The target is a DUF192 domain-containing protein from Acidobacteriaceae, possibly just one domain of it: MGKQTYCVYNQTRECFLSLGVAPADTTFSRLKGLIGRLKLRFDEGLWVVPSCGVHTVGVLFPLDLIYLDEKFCVIETVEHFPRFRIAPIRAHAASVLELPTHTIYSSQTQPGDQLLICAIEEMASRLSSAAVTHLRGQPQ

The starting design is a 64-residue helical minibinder: RMRYLYALVKKGGDPEEIVKIIKEMNANPATIKFLMYIAKKAGDKELYEVLKEAYEERREEFRQ

The site includes a target strand carrying E14, F16 and L17, loop residues L19, F42, D43 and H102, and helical stretches around S106 and from I120 to V132. Every structure and every verdict on binding here comes from computation, not experiment. Each trial mutates the binder and is compared with the working design, the best found up to that point.

What does K to R at position 33 do? The design ranks about level, and the mutation is not kept. On the binder's third helix, either side chain lies against target L19 and forms a salt bridge with target D43. Arginine preserves the positive charge and seems to add nothing useful.

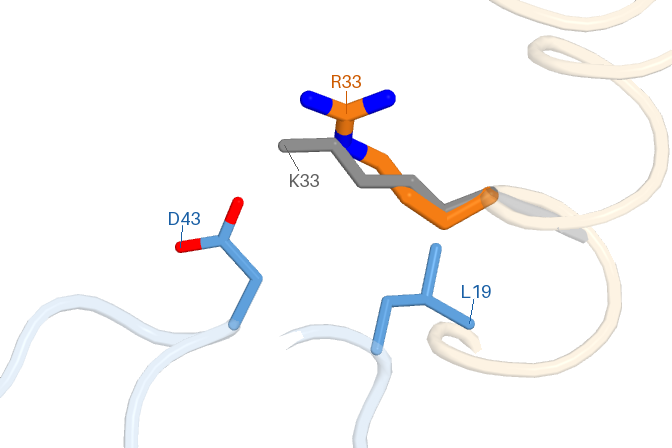
K to R at binder position 33 beside target L19 and D43, with the old side chain gray, the new one orange and target residues blue. Each close-up shows one of several predicted models, with close polar atoms joined by dashes; the text counts only contacts that most of the models share.

How does the binder fare with Y to A at position 4 and M to R at position 25? Predicted affinity rises, and both mutations enter the working design. Position 4, in the first helix, has no lasting contact before or after. In the second helix, M25 grazes target E14, while the arginine holds no steady contact. Elsewhere, binder F34 gains target M123 and binder T31 stops resting against target F16. These shifts do not clearly explain the gain.

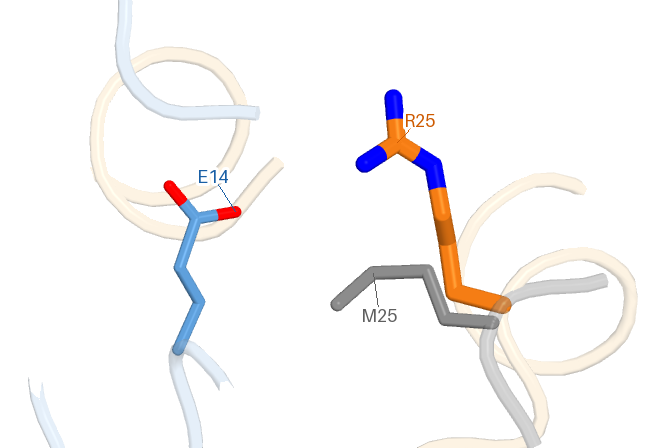
M to R at binder position 25, near target E14.

What follows from N to A at position 28 with F to H at position 62? Predicted affinity falls sharply. Binder N28, in the loop before the third helix, hydrogen-bonds to the backbone of target F16 and touches target S106; alanine only brushes them. Binder F62, in the fourth helix, sits against target H102, Y105 and S106, with a backbone hydrogen bond to H102. Histidine touches target F42 and H102 but loses the rest. Either mutation could be responsible.

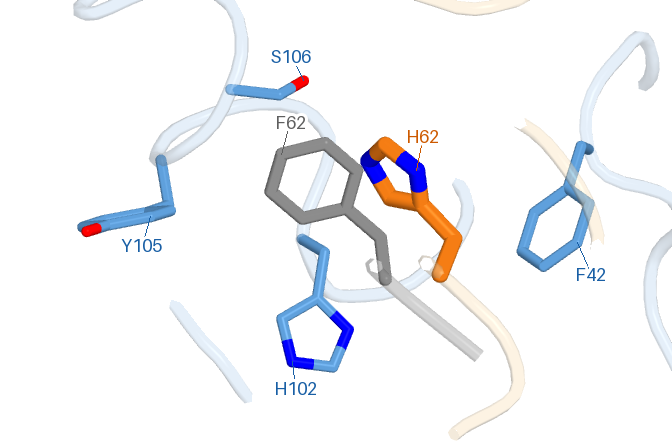
F to H at binder position 62, with target F42, H102, Y105 and S106.

Where do T to V at position 31 and F to Y at position 62 leave the design? It ranks far lower. In the third helix, valine resembles threonine in shape but lacks its hydroxyl, and the hydrogen bond to the target F16 backbone disappears. Tyrosine holds none of the contacts of binder F62, and binder N28 also loses its grip. The pose seems broadly disturbed, and the two mutations cannot be judged separately.

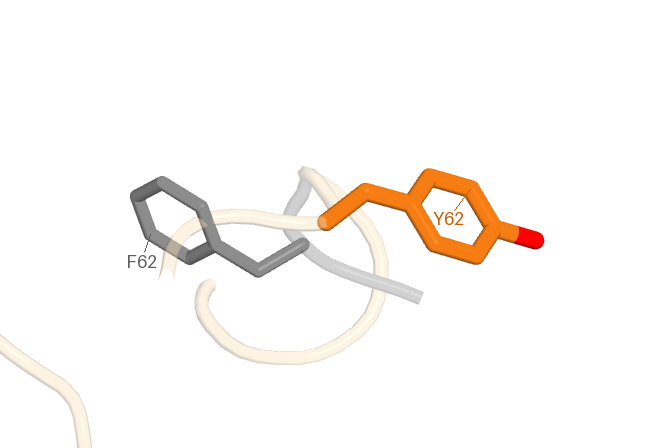
F to Y at binder position 62, with the old binder laid onto the new pose and no target residue close enough to draw.

What happens with R to M at position 1 and A to Q at position 30? Predicted affinity is essentially unchanged, and the pair is set aside. Both residues at the binder's tip just skim target E14. In the third helix, glutamine extends alanine's contact with target F16 to L17 and F42, while binder F34 loses target M123. A wider footprint does not automatically improve the ranking.

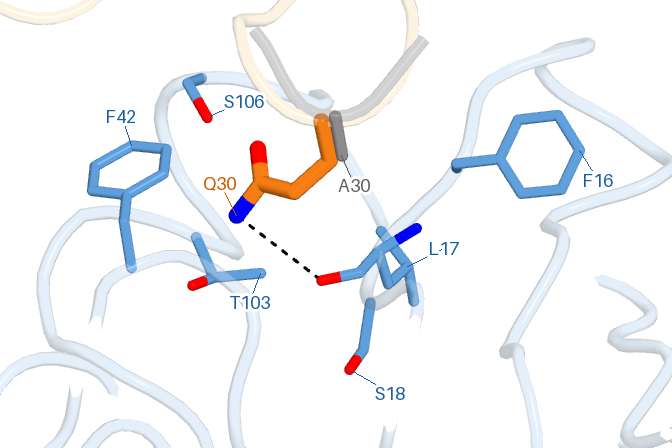
A to Q at binder position 30, with target residues including F16, L17 and F42.

How does the model judge K to Y at position 33 with F to R at position 34? It finds the design much less likely to bind. Binder F34 nestles among target F16, L19, I120, M123, A124 and L127, whereas arginine retains only F16 and L19. Tyrosine at 33 trades the salt bridge with target D43 for contact with F42. Placing a charge in a hydrophobic pocket is a plausible cause, though the mutations arrive together.

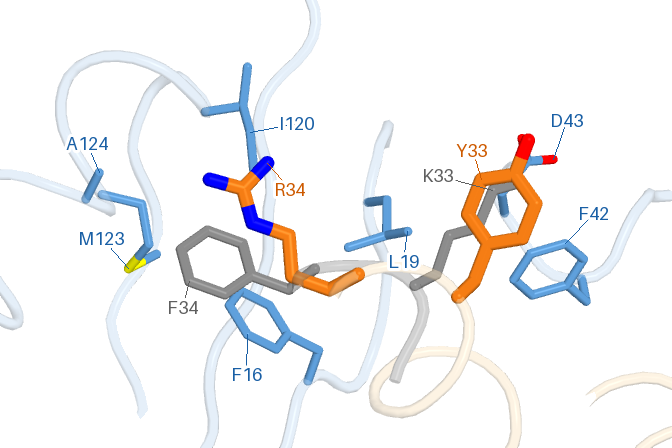
F to R at binder position 34 and K to Y at 33, with target residues including F16, L19, D43 and I120.

What is the effect of N to D at position 28? Predicted affinity decreases. Aspartate loses the hydrogen bond to the target F16 backbone and the contact with target S106, and binder T31 loses its own bond to that backbone. New contacts from the binder's first helix do not compensate. Asparagine's amide can donate a hydrogen bond while aspartate's carboxylate cannot, which suggests that this spot needs a donor.

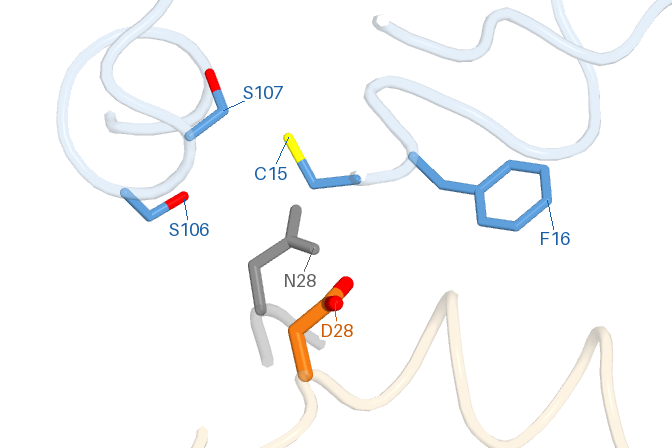
N to D at binder position 28, with target C15, F16, S106 and S107.

How do Y to L at position 6 and Q to Y at position 64 compare with the working design? They rank about the same and are not adopted. Binder Y6, in the first helix, hydrogen-bonds to the target A124 backbone and touches A124, L127 and S128; leucine keeps only L127. At the binder's tail, a hydrogen bond to target T101 gives way to tyrosine resting on target H102. Both positions may be tolerant, or the effects may cancel.

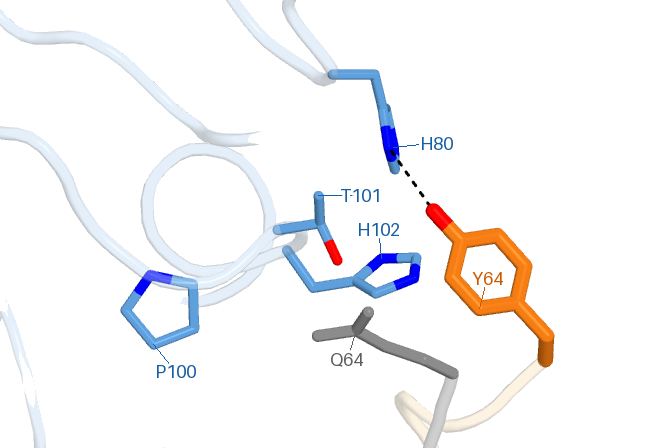
Q to Y at binder position 64, with target H80, P100, T101 and H102.

What comes of R to Y at position 3 and F to P at position 34? The design ranks far lower, and the model cannot place it reliably on the target. Beforehand, binder R3 lies along target L127, A130 and A131, and binder F34 fills the hydrophobic pocket. Proline removes that ring and tends to disrupt a helix, so it is the likelier suspect, but this trial does not isolate it.

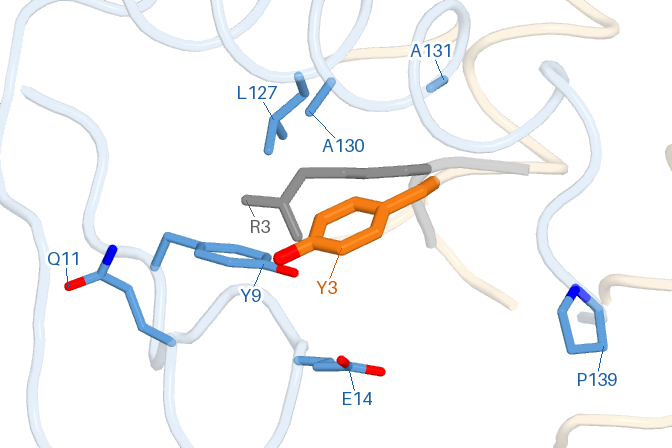
R to Y at binder position 3, with target residues including L127, A130 and A131.

And F to I at position 34 alone? Predicted affinity decreases steeply, again without a trustworthy pose. Isoleucine is hydrophobic, but shorter and branched near the backbone. Spanning the pocket from target F16 and L19 to A124 and L127 probably takes the size and shape of phenylalanine as well as its oily character.

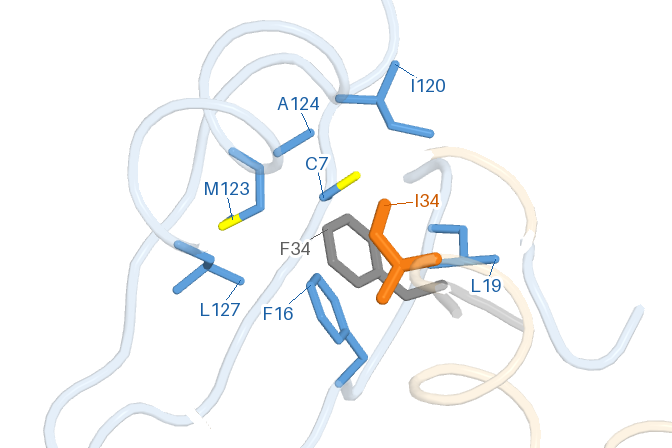
F to I at binder position 34, with target residues including F16, L19, I120 and L127.

What do A to Q at position 30 and I to L at position 38 bring? The design ranks higher, and both mutations are carried forward. Glutamine again reaches beyond target F16 to L17 and F42. Further along the third helix, leucine grazes target A124 much as isoleucine does. Binder Y6 gains a hydrogen bond to target Y9, and binder Y6 and T31 both settle against target F16. Leucine generally suits helices better, which may help, but since Q30 brings no gain alongside M1, the credit stays with the pair.

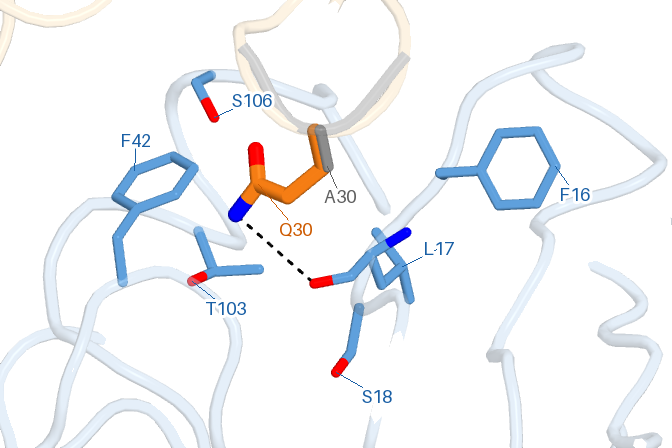
A to Q at binder position 30, with target residues including F16, L17 and F42.

Does K to R at position 20 matter? Predicted affinity holds steady, and lysine stays. Neither side chain on this part of the second helix has a lasting contact with the target. Binder Y6 slips off target F16 at no evident cost.

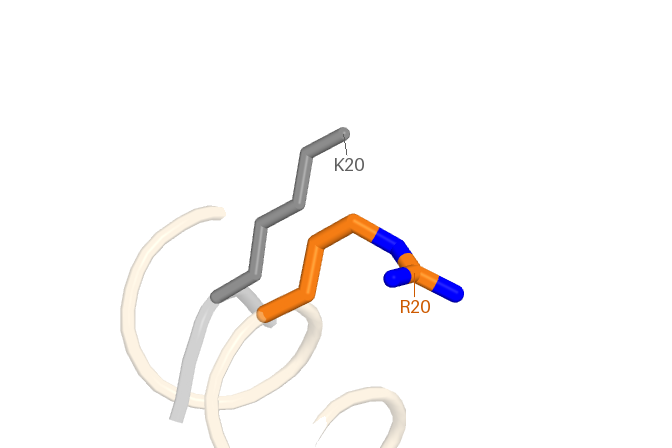
K to R at binder position 20, with no target residue close enough to draw.

What about R to F at position 63? The design is about as likely to bind as before, by the model, and the mutation is dropped. Arginine in the binder's tail has no stable partner, while phenylalanine meets target F42, H102 and T103. However, binder F62 loses target H102 and binder Y6 loses target F16, so the new ring may merely exchange some contacts for others.

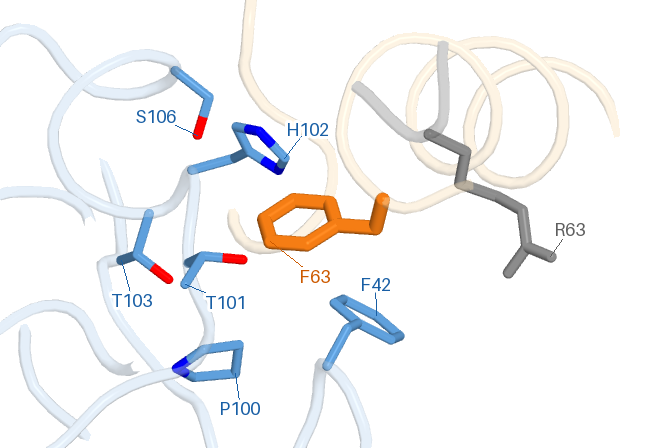
R to F at binder position 63, with target residues including F42, H102 and T103.

How does P to I at position 29 turn out? Predicted affinity falls a long way. Both residues touch target F42, but with isoleucine, binder F62 loses target Y105 and S106, and binder Y6 loses its bond to target Y9. The local contact does not explain this. Proline's rigid ring may set the start of the third helix, beside binder N28, and so help align distant parts of the interface.

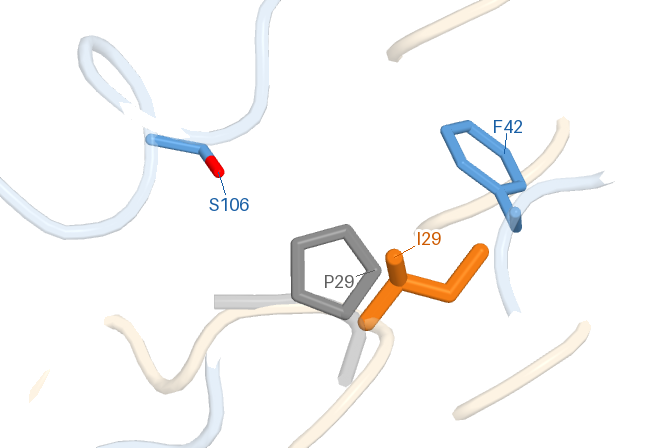
P to I at binder position 29, with target F42 and S106.

What does F to I at position 34 do now that the binder carries Q30 and L38? The design is less likely to bind, by the model, though the drop is milder than before. Isoleucine keeps target F16, L19 and I120 but misses A124 and L127, consistent with an underfilled pocket. New hydrogen bonds from binder Y6 to the target E14 backbone and from binder Q30 to target T103 do not make up the difference.

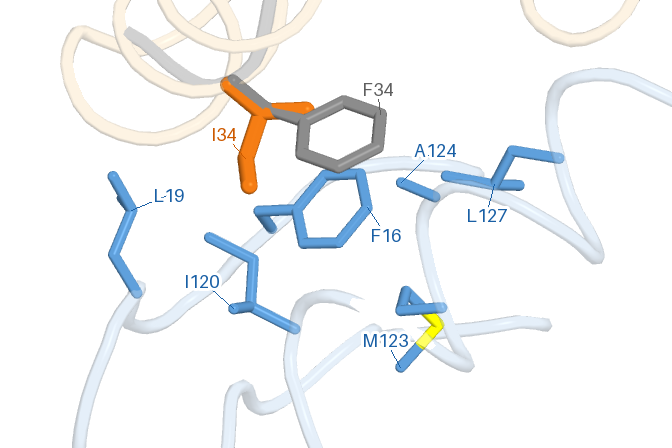
F to I at binder position 34, with target residues including F16, I120, A124 and L127.

What results from R to S at position 1? Predicted affinity increases, and serine joins the working design. Arginine only brushes target E14, and serine has no steady contact, so the contacts offer no explanation. Serine often caps the start of a helix well, which could benefit the binder's own fold.

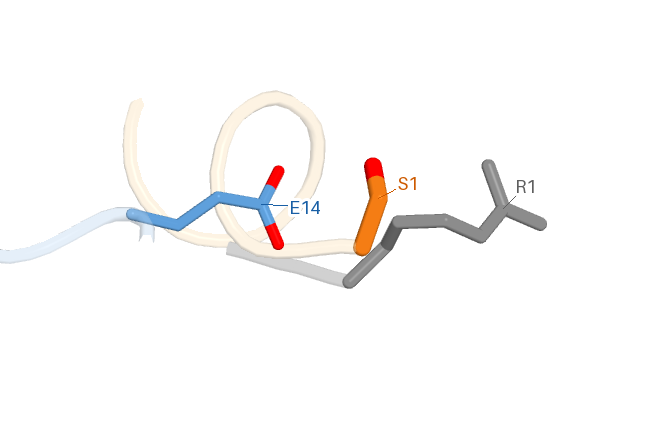
R to S at binder position 1, near target E14.

Where does the design land with K to R at position 20 and K to Q at position 33? Its rank hardly moves, and neither mutation is kept. Position 20 remains away from the target. Glutamine at 33 stays against target L19 but gives up the salt bridge with D43. Binder Q30 loses a hydrogen bond to the target F42 backbone, while binder Y55 gains contact with F42. The salt bridge appears dispensable here.

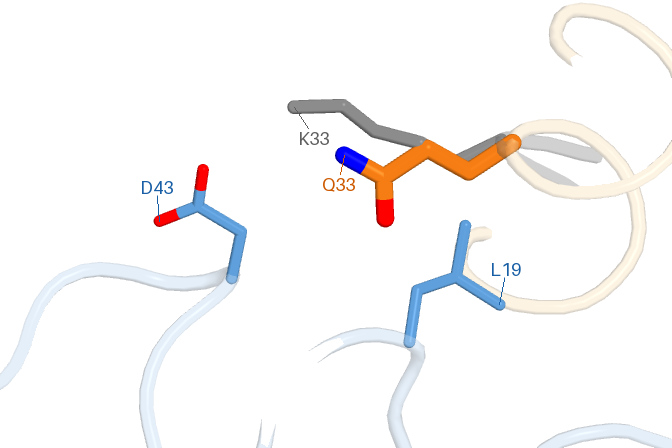
K to Q at binder position 33, with target L19 and D43.

How do K to R at position 11 and R to N at position 63 perform? Predicted affinity stays about where it is, so the working design stands. Neither position, in the binder's first helix and tail respectively, engages the target before or after. Small shifts elsewhere, such as binder F62 exchanging target Y105 for T103, seem to balance out.

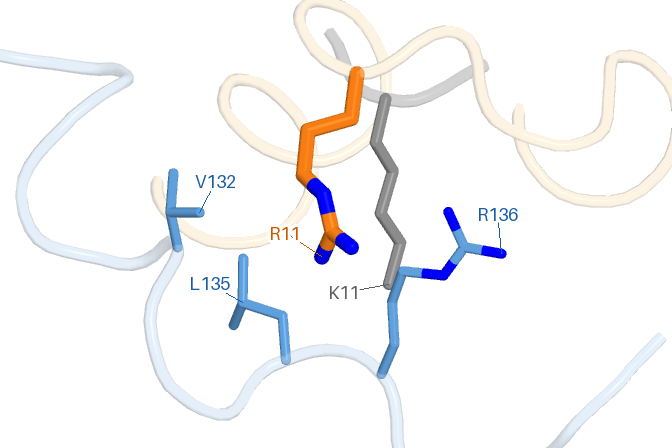
K to R at binder position 11, with target V132, L135 and R136.

What happens when N to D at position 28 accompanies Y to H at position 55? The design ranks much lower. As with aspartate alone, binder positions 28 and 31 both lose their hydrogen bonds to the target F16 backbone. Binder Q30 also leaves target L17, and a salt bridge that binder R25 has by now formed with target E14 breaks. Histidine in the fourth helix loses tyrosine's faint contact with target F42. Aspartate probably accounts for part of the drop, while histidine's share is uncertain.

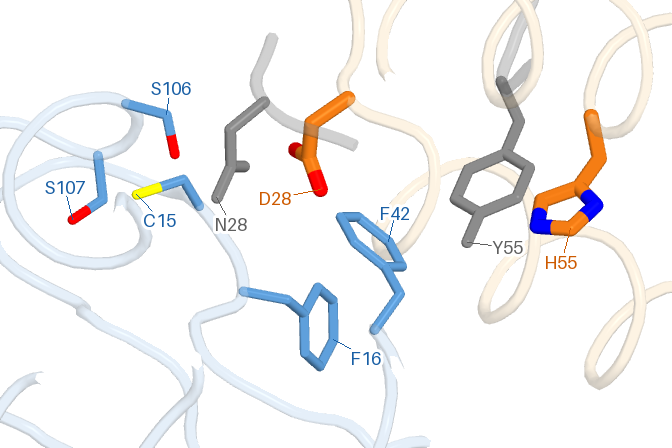
N to D at binder position 28 and Y to H at 55, with target residues including C15, F16 and F42.

The best design overall carries R to S at position 1, Y to A at 4, M to R at 25, A to Q at 30 and I to L at 38. It ranks far higher than the start, and its interface is predicted with confidence: SMRALYALVKKGGDPEEIVKIIKERNANPQTIKFLMYLAKKAGDKELYEVLKEAYEERREEFRQ

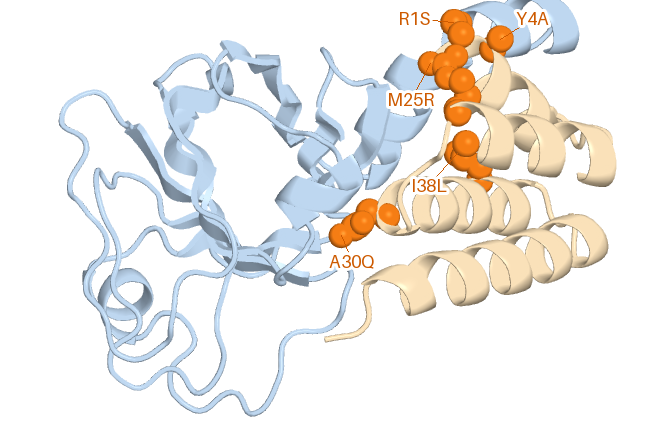
The final complex, with the target pale blue, the binder pale orange and side chains that differ from the start as orange spheres.

For this target, the predictions favor a large hydrophobic ring at binder position 34, phenylalanine being the best tried, in the pocket around target F16, L19, I120 and A124. They favor asparagine at 28 and threonine at 31 hydrogen-bonding to the target F16 backbone, with proline at 29 against target F42. Phenylalanine at 62, beside target H102, Y105 and S106, also looks worth keeping, although positions 31 and 62 are only changed in pairs.

Around that core, the model prefers serine at binder position 1, glutamine at 30 together with leucine at 38, and alanine at 4 together with arginine at 25, which ends up paired with target E14. Binder positions 11, 20 and 63 accept the substitutions tried, and 33 does not seem to need its charge. The predictions argue against aspartate at 28, isoleucine at 29, and a smaller, charged or helix-breaking residue at 34.